# Designing a minibinder against glycine cleavage system H protein

An acidic protein surface is an awkward thing to grip. Its carboxylates are comfortable in water, and a binder that covers them must repay the lost hydration. This site on the bacterial glycine cleavage system H protein poses that problem, with aspartates and glutamates spread among small nonpolar patches across strands, loops and helices.

Target sequence: MPSPDDRRYLESHEWHKPEGDLITIGLSQFAVDELADVTYVEFTQAEGAIKAGESFGEIESVKATSDLYCGVDGTIVETNQQVIDNPALVNEDPFGSGWLIRVKPDAADAVEKLMAAEDYDKQAEG

Starting binder sequence: SAEEERFNTLRAALYKDIAELERALREGASEKAIKKIVYRGLSLARNLAEIDPRLRDLAERVEVSATEYRAGGNPDDAREVIRLAKQI

Co-folded model of the target and the binder:
Amino acid sequence: MPSPDDRRYLESHEWHKPEGDLITIGLSQFAVDELADVTYVEFTQAEGAIKAGESFGEIESVKATSDLYCGVDGTIVETNQQVIDNPALVNEDPFGSGWLIRVKPDAADAVEKLMAAEDYDKQAEG
Amino acid sequence: SAEEERFNTLRAALYKDIAELERALREGASEKAIKKIVYRGLSLARNLAEIDPRLRDLAERVEVSATEYRAGGNPDDAREVIRLAKQI
Repeated sequence: MPSPDDRRYLESHEWHKPEGDLITIGLSQFAVDELADVTYVEFTQAEGAIKAGESFGEIESVKATSDLYCGVDGTIVETNQQVIDNPALVNEDPFGSGWLIRVKPDAADAVEKLMAAEDYDKQAEG
Repeated sequence: SAEEERFNTLRAALYKDIAELERALREGASEKAIKKIVYRGLSLARNLAEIDPRLRDLAERVEVSATEYRAGGNPDDAREVIRLAKQI
């Protein structure tokens, strides 16, 4: 299944979807498949400044622990409490209800510099 | 089977989590560290109960104790998580 093309991607698999004035960030299906059952999600801050390339949290599964990276400069305005309370949501719906954070970007076109879905799929498949 | 393998992987992870919780309590780890281990254990118990419905009652009891620990930080609630999860 091709990755959704309504959003942009990091090499580390975080998708960045513009939604109004905010950018919603989550993990691709490829990342979720590599992690297997997600058991714990933690965010470094509930709100506050974040820089492109900076970690916004940590995700743990039965197979691995991984840092979560933000691809844009901005301000975290929301974290997904439903995922904190029920991490399996990341496995069940990674592109929808399994979203992780929302960021108000410093630049309106911040996601345009990130990888398009077609290029991301080529890189993720190797 | 893939489902049997997933169950065994989750159960092994739960017992590792229990051992970590026992050590954390014994060594006086921070409340933050203990909360993480407790909640990871709850997630594992829930996933196991989704595969095997006979575990649902135990997983619900784990959830009660984990929630009580988060609310009050009482180590007896974390010890109860251990006791219940060992029955899974």

The binder is an 88-residue helical protein that meets the target mainly through helix 2, with help from helices 1 and 3. All structures and binding effects here come from computation, not measurement. Each trial mutates the working design, meaning the best one so far, and is compared with it.

## Trial 1: lysine 35 to glutamate

The binder's Lys35, in helix 2, has no steady contact with the target. The mutation is classed as neutral for predicted affinity and is not kept. Glu35 finds no partner either, which may explain why reversing the charge matters so little here.

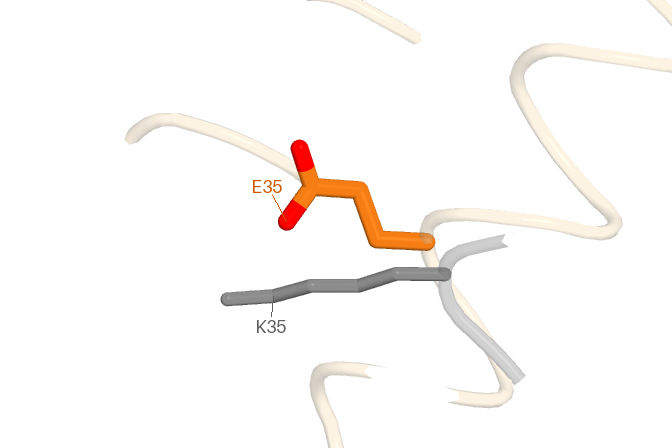
Lysine 35 to glutamate, with the old side chain gray and the new one orange; target residues, blue in these close-ups, are too distant to be drawn. The close-ups each come from a single predicted structure, whose polar contacts are dashed; only those that persist from model to model count as bonds in the text.

## Trial 2: asparagine 74 to aspartate

Asn74 sits in a binder loop without a regular target partner. Aspartate leaves the predicted hold about as it was, so asparagine stays. Asp74 also remains clear of the target, probably leaving its charge in water.

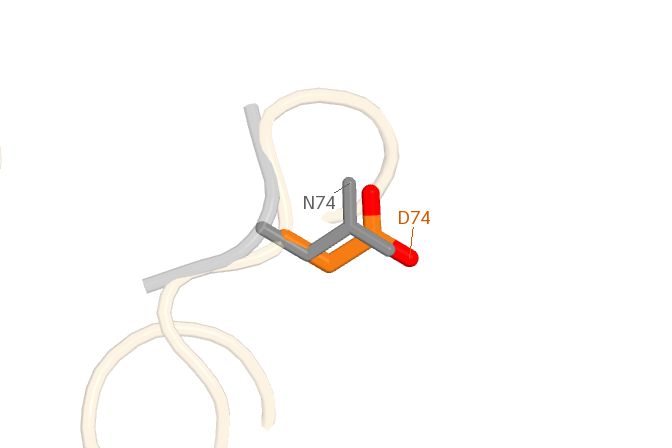
Asparagine 74 to aspartate, with no target residue near enough to draw.

## Trial 3: leucine 10 to tyrosine

Leu10, in binder helix 1, rests against the target's loop residue Asp37. Our model estimates that tyrosine greatly diminishes binding. The variant has no reliable docked position, perhaps because the long, rigid ring cannot fit where leucine does.

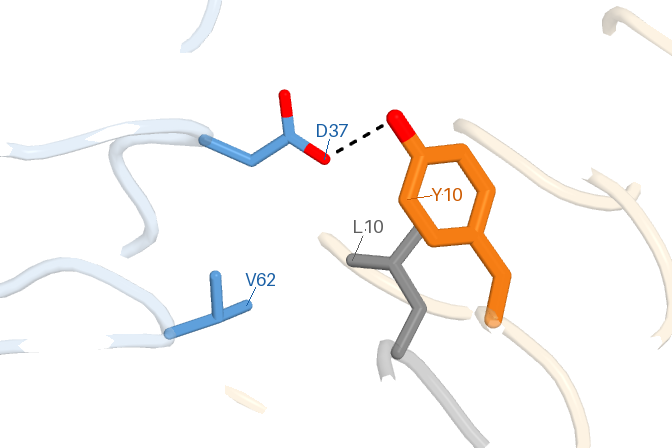
Leucine 10 to tyrosine, beside target Asp37 and Val62.

## Trial 4: arginine 40 to glutamate

The binder's Arg40, in helix 2, forms a salt bridge with Glu60 on a target strand. The predicted verdict on glutamate is a large loss. No trustworthy complex emerges, plausibly because an attraction to Glu60 has become a repulsion.

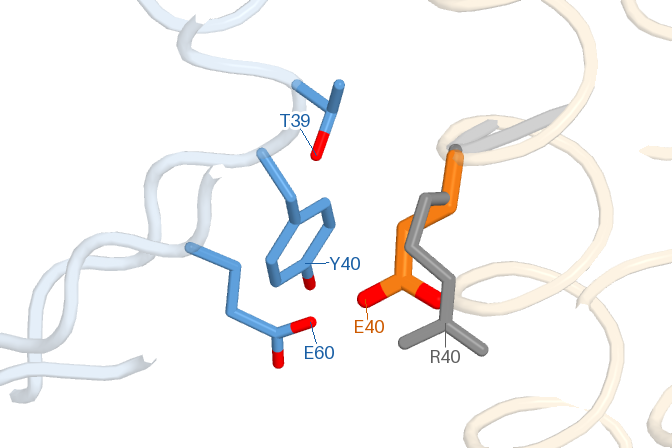
Arginine 40 to glutamate, overlaid on the earlier pose near target Thr39, Tyr40 and Glu60.

## Trial 5: leucine 44 to tryptophan

Leu44, in binder helix 2, lies against the target's strand residue Thr39. Tryptophan is classed as strongly reducing predicted affinity. The binder's placement becomes uncertain, and a likely cause is that the bulky indole keeps the helix from seating.

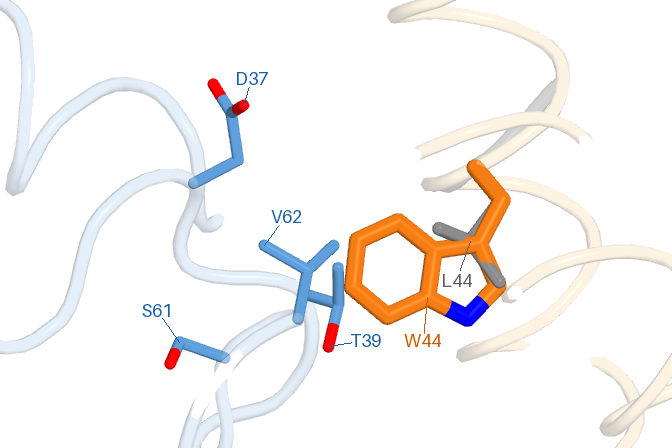
Leucine 44 to tryptophan, overlaid on the earlier pose among target Asp37, Thr39, Ser61 and Val62.

## Trial 6: asparagine 47 to phenylalanine

Asn47, in binder helix 2, only grazes the target's Asp37, Val38 and Ala88. Phenylalanine makes the predicted hold much tighter and enters the working design. The ring settles against those same residues. It probably fills an underused space, covering nonpolar surface that a small polar amide suits poorly.

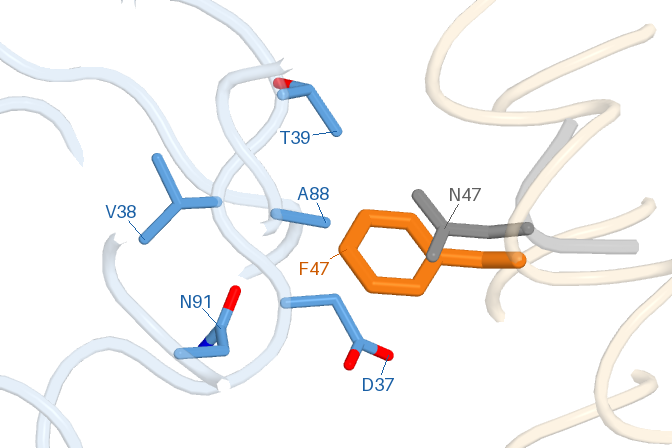
Asparagine 47 to phenylalanine, with target Asp37, Val38, Thr39, Ala88 and Asn91.

## Trial 7: arginine 6 to threonine

Arg6, in binder helix 1, makes a salt bridge with target Asp37. Our model estimates that threonine sharply diminishes binding. The variant cannot be placed with confidence. Short and uncharged, threonine presumably offers nothing to replace the ion pair.

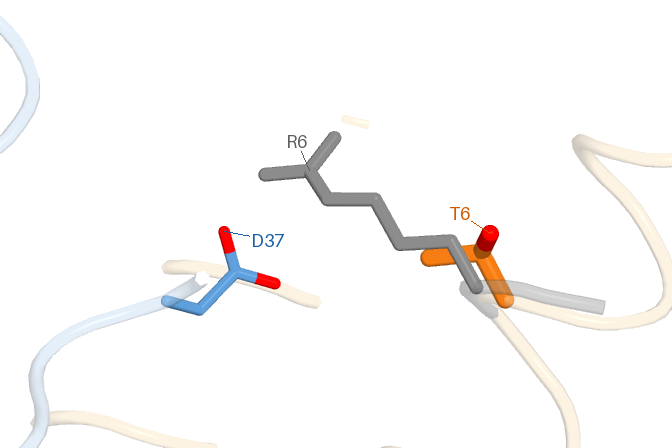
Arginine 6 to threonine, beside target Asp37.

## Trial 8: lysine 36 to asparagine

Lys36, in binder helix 2, lies along the target's Tyr40 and pairs with its Glu60. Asparagine is judged a large loss in predicted binding, and no dependable arrangement is found. Lysine provides a hydrocarbon stem for the ring and a charged tip for the carboxylate; asparagine likely fails at both jobs.

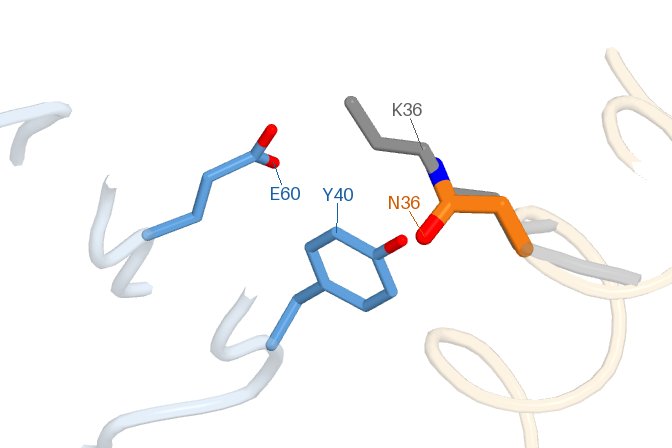
Lysine 36 to asparagine, overlaid on the earlier pose near target Tyr40 and Glu60.

## Trial 9: phenylalanine 47 to leucine

The binder's Phe47 covers target Asp37, Val38 and Ala88. Leucine is classed as roughly neutral for predicted affinity, and phenylalanine stays. Leu47 retains close contact only with Asp37. This suggests that a sizeable hydrophobic group matters more here than an aromatic ring as such.

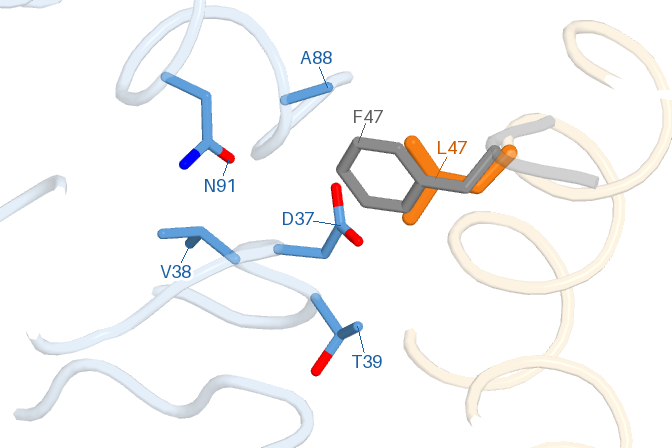
Phenylalanine 47 to leucine, with target Asp37, Val38, Thr39, Ala88 and Asn91.

## Trial 10: leucine 10 to valine

The binder's Leu10 leans on target Asp37. Valine leaves the predicted hold looser. Val10 merely brushes Asp37 and Val62, so it seems too short, and its branching near the backbone is less suited to a helix. Taken with the tyrosine result, this points to a narrow range of acceptable sizes.

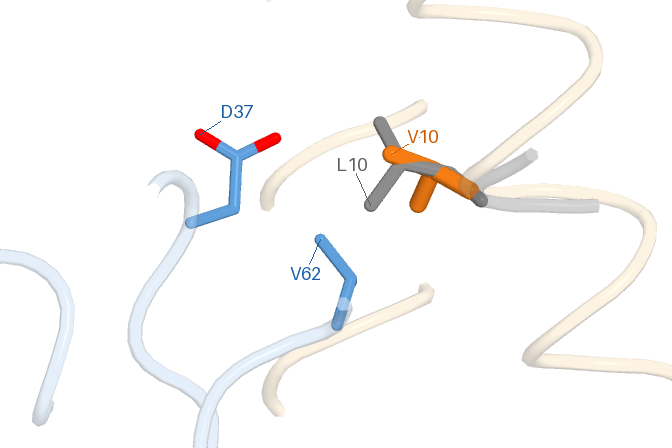
Leucine 10 to valine, beside target Asp37 and Val62.

## Trial 11: lysine 35 to glutamate

The binder's Lys35 still has no steady target contact, but the working design now carries Phe47. Our model estimates that glutamate boosts binding, and it is carried forward. Glu35 makes no steady contact either, so the contacts do not explain the gain. Since the same mutation is neutral in trial 1, its benefit may depend on context or partly reflect variation between predictions.

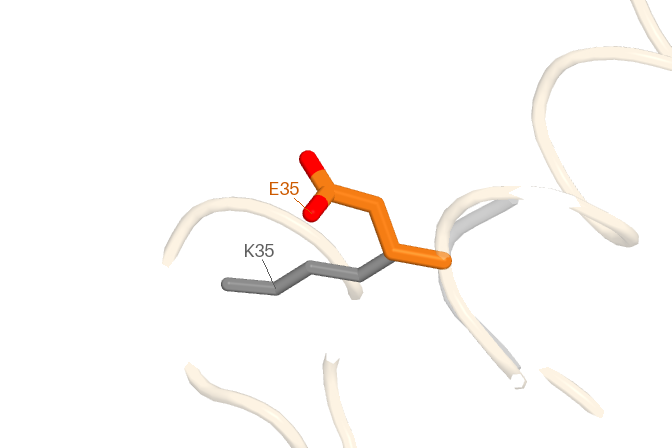
Lysine 35 to glutamate, with no target residue within drawing range.

## Trial 12: arginine 70 to lysine

Arg70 reaches from binder helix 3 to form a salt bridge with Asp85 on a target helix. The predicted verdict on lysine is a loss. Lys70 keeps the bridge, so the pairing alone does not account for the difference. Arginine's longer reach and flat guanidinium group may allow better hydrogen-bond geometry.

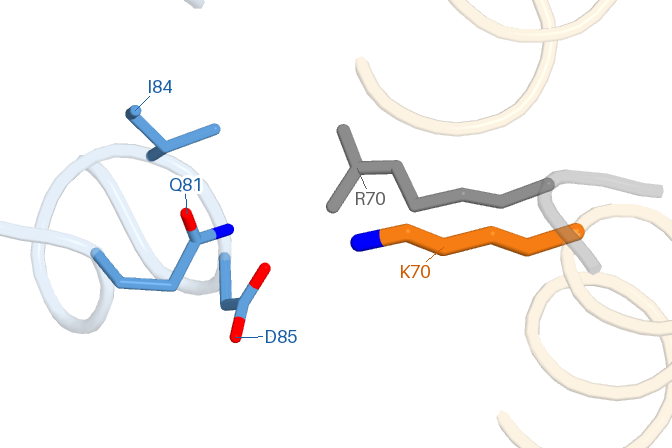
Arginine 70 to lysine, near target Gln81, Ile84 and Asp85.

## Trial 13: lysine 36 to glutamine

The binder's Lys36 contacts target Tyr40 and bridges to Glu60. Glutamine is classed as strongly reducing predicted affinity, and the docking becomes unreliable. Glutamine is longer than asparagine yet offers no rescue, which points toward the missing positive charge as a shared cause.

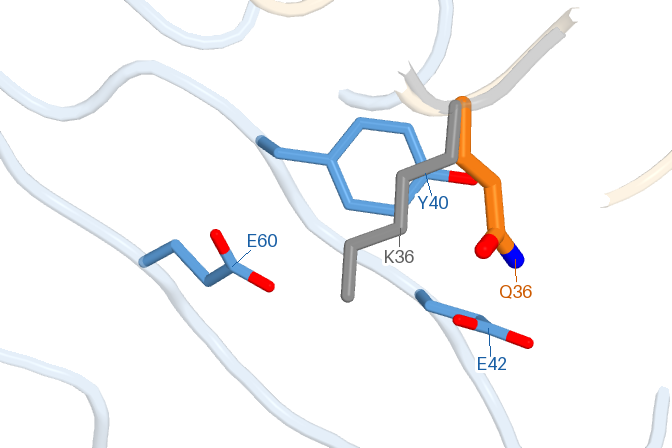
Lysine 36 to glutamine, overlaid on the earlier pose near target Tyr40, Glu42 and Glu60.

## Trial 14: arginine 40 to asparagine

The binder's Arg40 pairs with target Glu60. Asparagine leaves the predicted hold far looser, with no convincing bound arrangement. Unlike glutamate, it adds no repulsion, so losing arginine's charge and reach appears sufficient to undermine the interface.

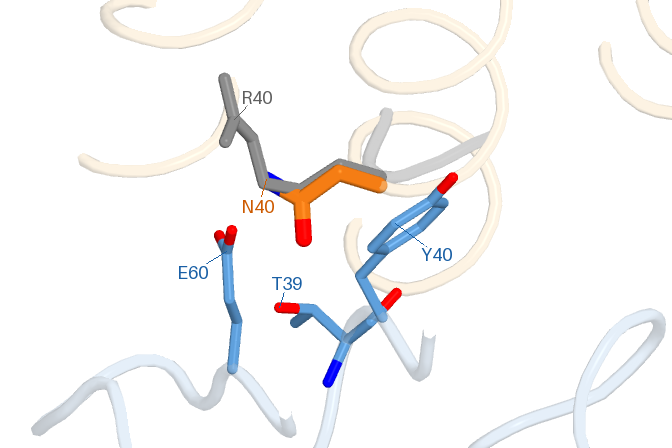
Arginine 40 to asparagine, overlaid on the earlier pose near target Thr39, Tyr40 and Glu60.

## Trial 15: phenylalanine 47 to aspartate

The binder's Phe47 sits against target Asp37, Val38 and Ala88. Our model estimates that aspartate greatly diminishes binding, and it cannot settle on a placement. A carboxylate here would give up the nonpolar contact while bringing negative charge close to Asp37. That reading fits the tolerance for leucine and the weaker showing of asparagine.

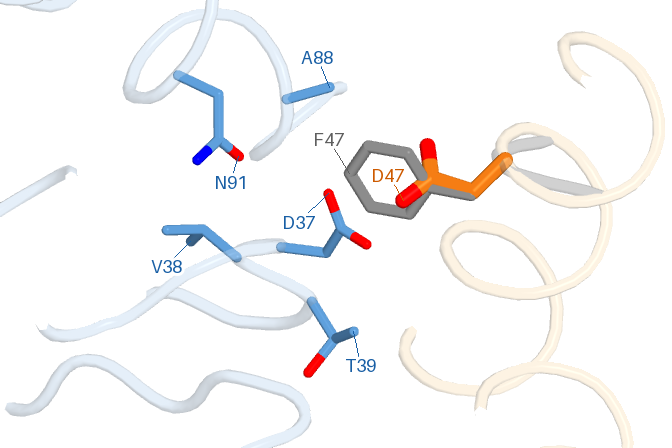
Phenylalanine 47 to aspartate, overlaid on the earlier pose with target Asp37, Val38, Thr39, Ala88 and Asn91.

## Trial 16: lysine 36 to tryptophan

The binder's Lys36 spans target Tyr40 and Glu60. Tryptophan is judged a large loss in predicted binding. The binder docks differently, with Trp36 against the target's His13, Ala31, Glu34, Leu35 and Ser66. These contacts belong to another pose and do not add to the original interface. As with both amides, the lost charge is a likely cause, perhaps compounded by bulk.

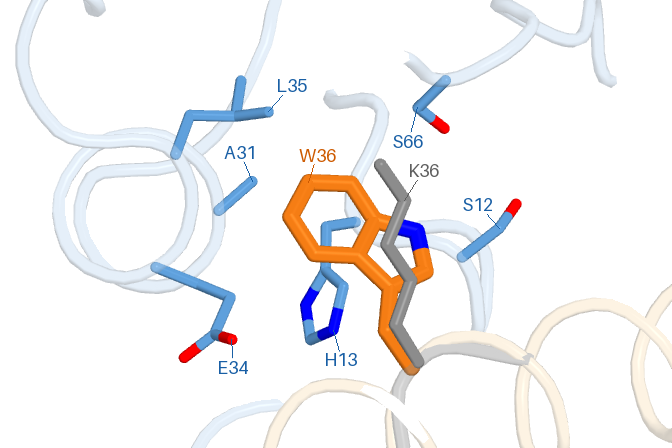
Lysine 36 to tryptophan, with the old binder overlaid on the new pose near target Ser12, His13, Ala31, Glu34, Leu35 and Ser66.

## Trial 17: leucine 44 to phenylalanine

The binder's Leu44 rests on target Thr39. Phenylalanine is classed as strongly reducing predicted affinity. Phe44 touches Val62 as well as Thr39, so lost contact is not the explanation. Given the tryptophan result, an aromatic ring probably crowds this spot: touching more of the target need not mean fitting it better.

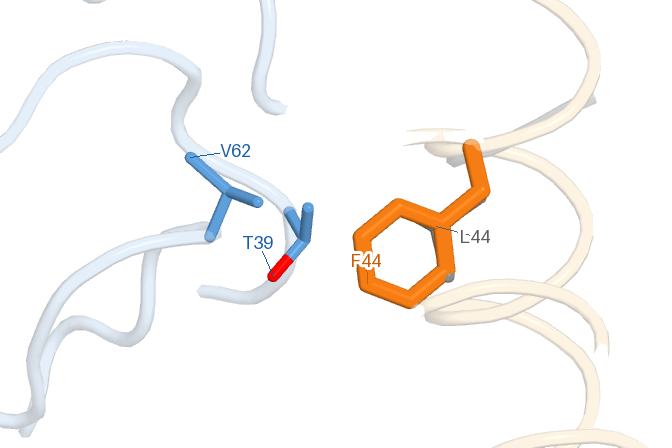
Leucine 44 to phenylalanine, beside target Thr39 and Val62.

## Trial 18: glutamate 50 to asparagine

Glu50, in binder helix 2, lies near the like-charged Glu92 on a target helix. Asparagine leaves the predicted hold essentially unchanged and is not adopted. Asn50 removes that pairing but gains no steady partner. The repulsion may be mild to begin with, screened by surrounding water.

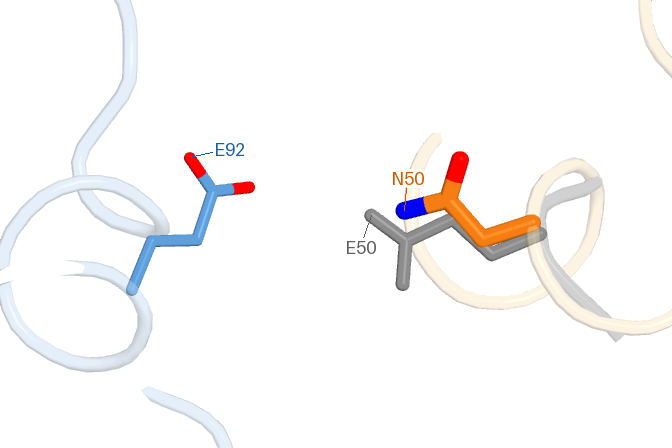
Glutamate 50 to asparagine, near target Glu92.

## Trial 19: tyrosine 39 to tryptophan

The binder's Tyr39, in helix 2, lies against the target's Tyr40. Our model estimates that tryptophan boosts binding, and it joins the working design. Trp39 keeps the Tyr40 contact, extends to Asp85, and hydrogen-bonds to the target backbone at Ile84 and Asp85. The indole, with its broad face and NH donor, seems well suited to linking the target's strand and helix. The binder's Glu35 also gains a hydrogen bond to Tyr40, which may contribute.

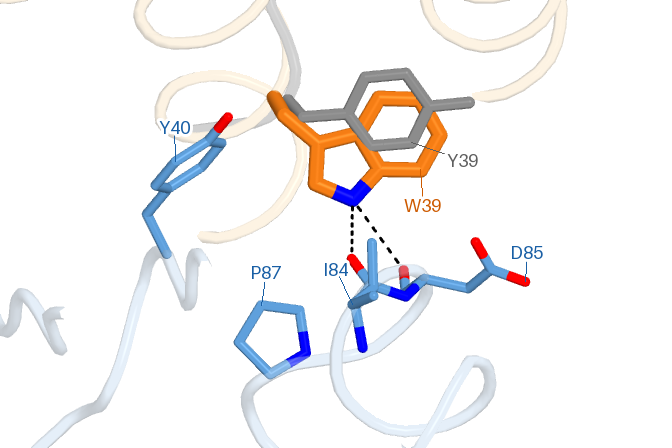
Tyrosine 39 to tryptophan, with target Tyr40, Ile84, Asp85 and Pro87.

## The resulting design

The best design overall combines asparagine 47 to phenylalanine, lysine 35 to glutamate and tyrosine 39 to tryptophan. It is predicted to bind far better than the starting design, and its interface is modelled with confidence.

Final binder sequence: SAEEERFNTLRAALYKDIAELERALREGASEKAIEKIVWRGLSLARFLAEIDPRLRDLAERVEVSATEYRAGGNPDDAREVIRLAKQI

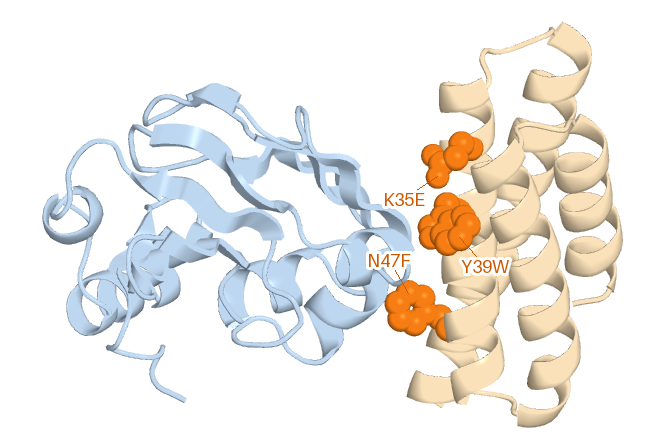
The final complex, with the target pale blue, the binder pale orange and the side chains that differ from the start as orange spheres.

## What this target wants from a binder

The predictions favor long, positive side chains facing the target's carboxylates: binder Arg6 opposite Asp37, Lys36 and Arg40 opposite Glu60, and Arg70 opposite Asp85, where lysine is a poorer substitute. The binder's Lys32 also pairs with target Glu42, and its Ser43 and Arg46 hydrogen-bond to the backbone of target Thr39 and Asp85 respectively, though these go untested.

Among those charges, the predictions favor hydrophobic groups sized to each position. Binder position 47 suits phenylalanine or leucine, position 39 suits tryptophan reaching from target Tyr40 toward Ile84 and Asp85, and positions 10 and 44 suit leucine. Glutamate at binder position 35 is favored less consistently, while the mutations tried at 50 and 74 make little difference.

The changes to avoid, by these predictions, are removing the binder's positive charge at 6, 36 or 40, placing an acid at 40 or 47, shortening Leu10, and putting aromatic rings at 10 or 44.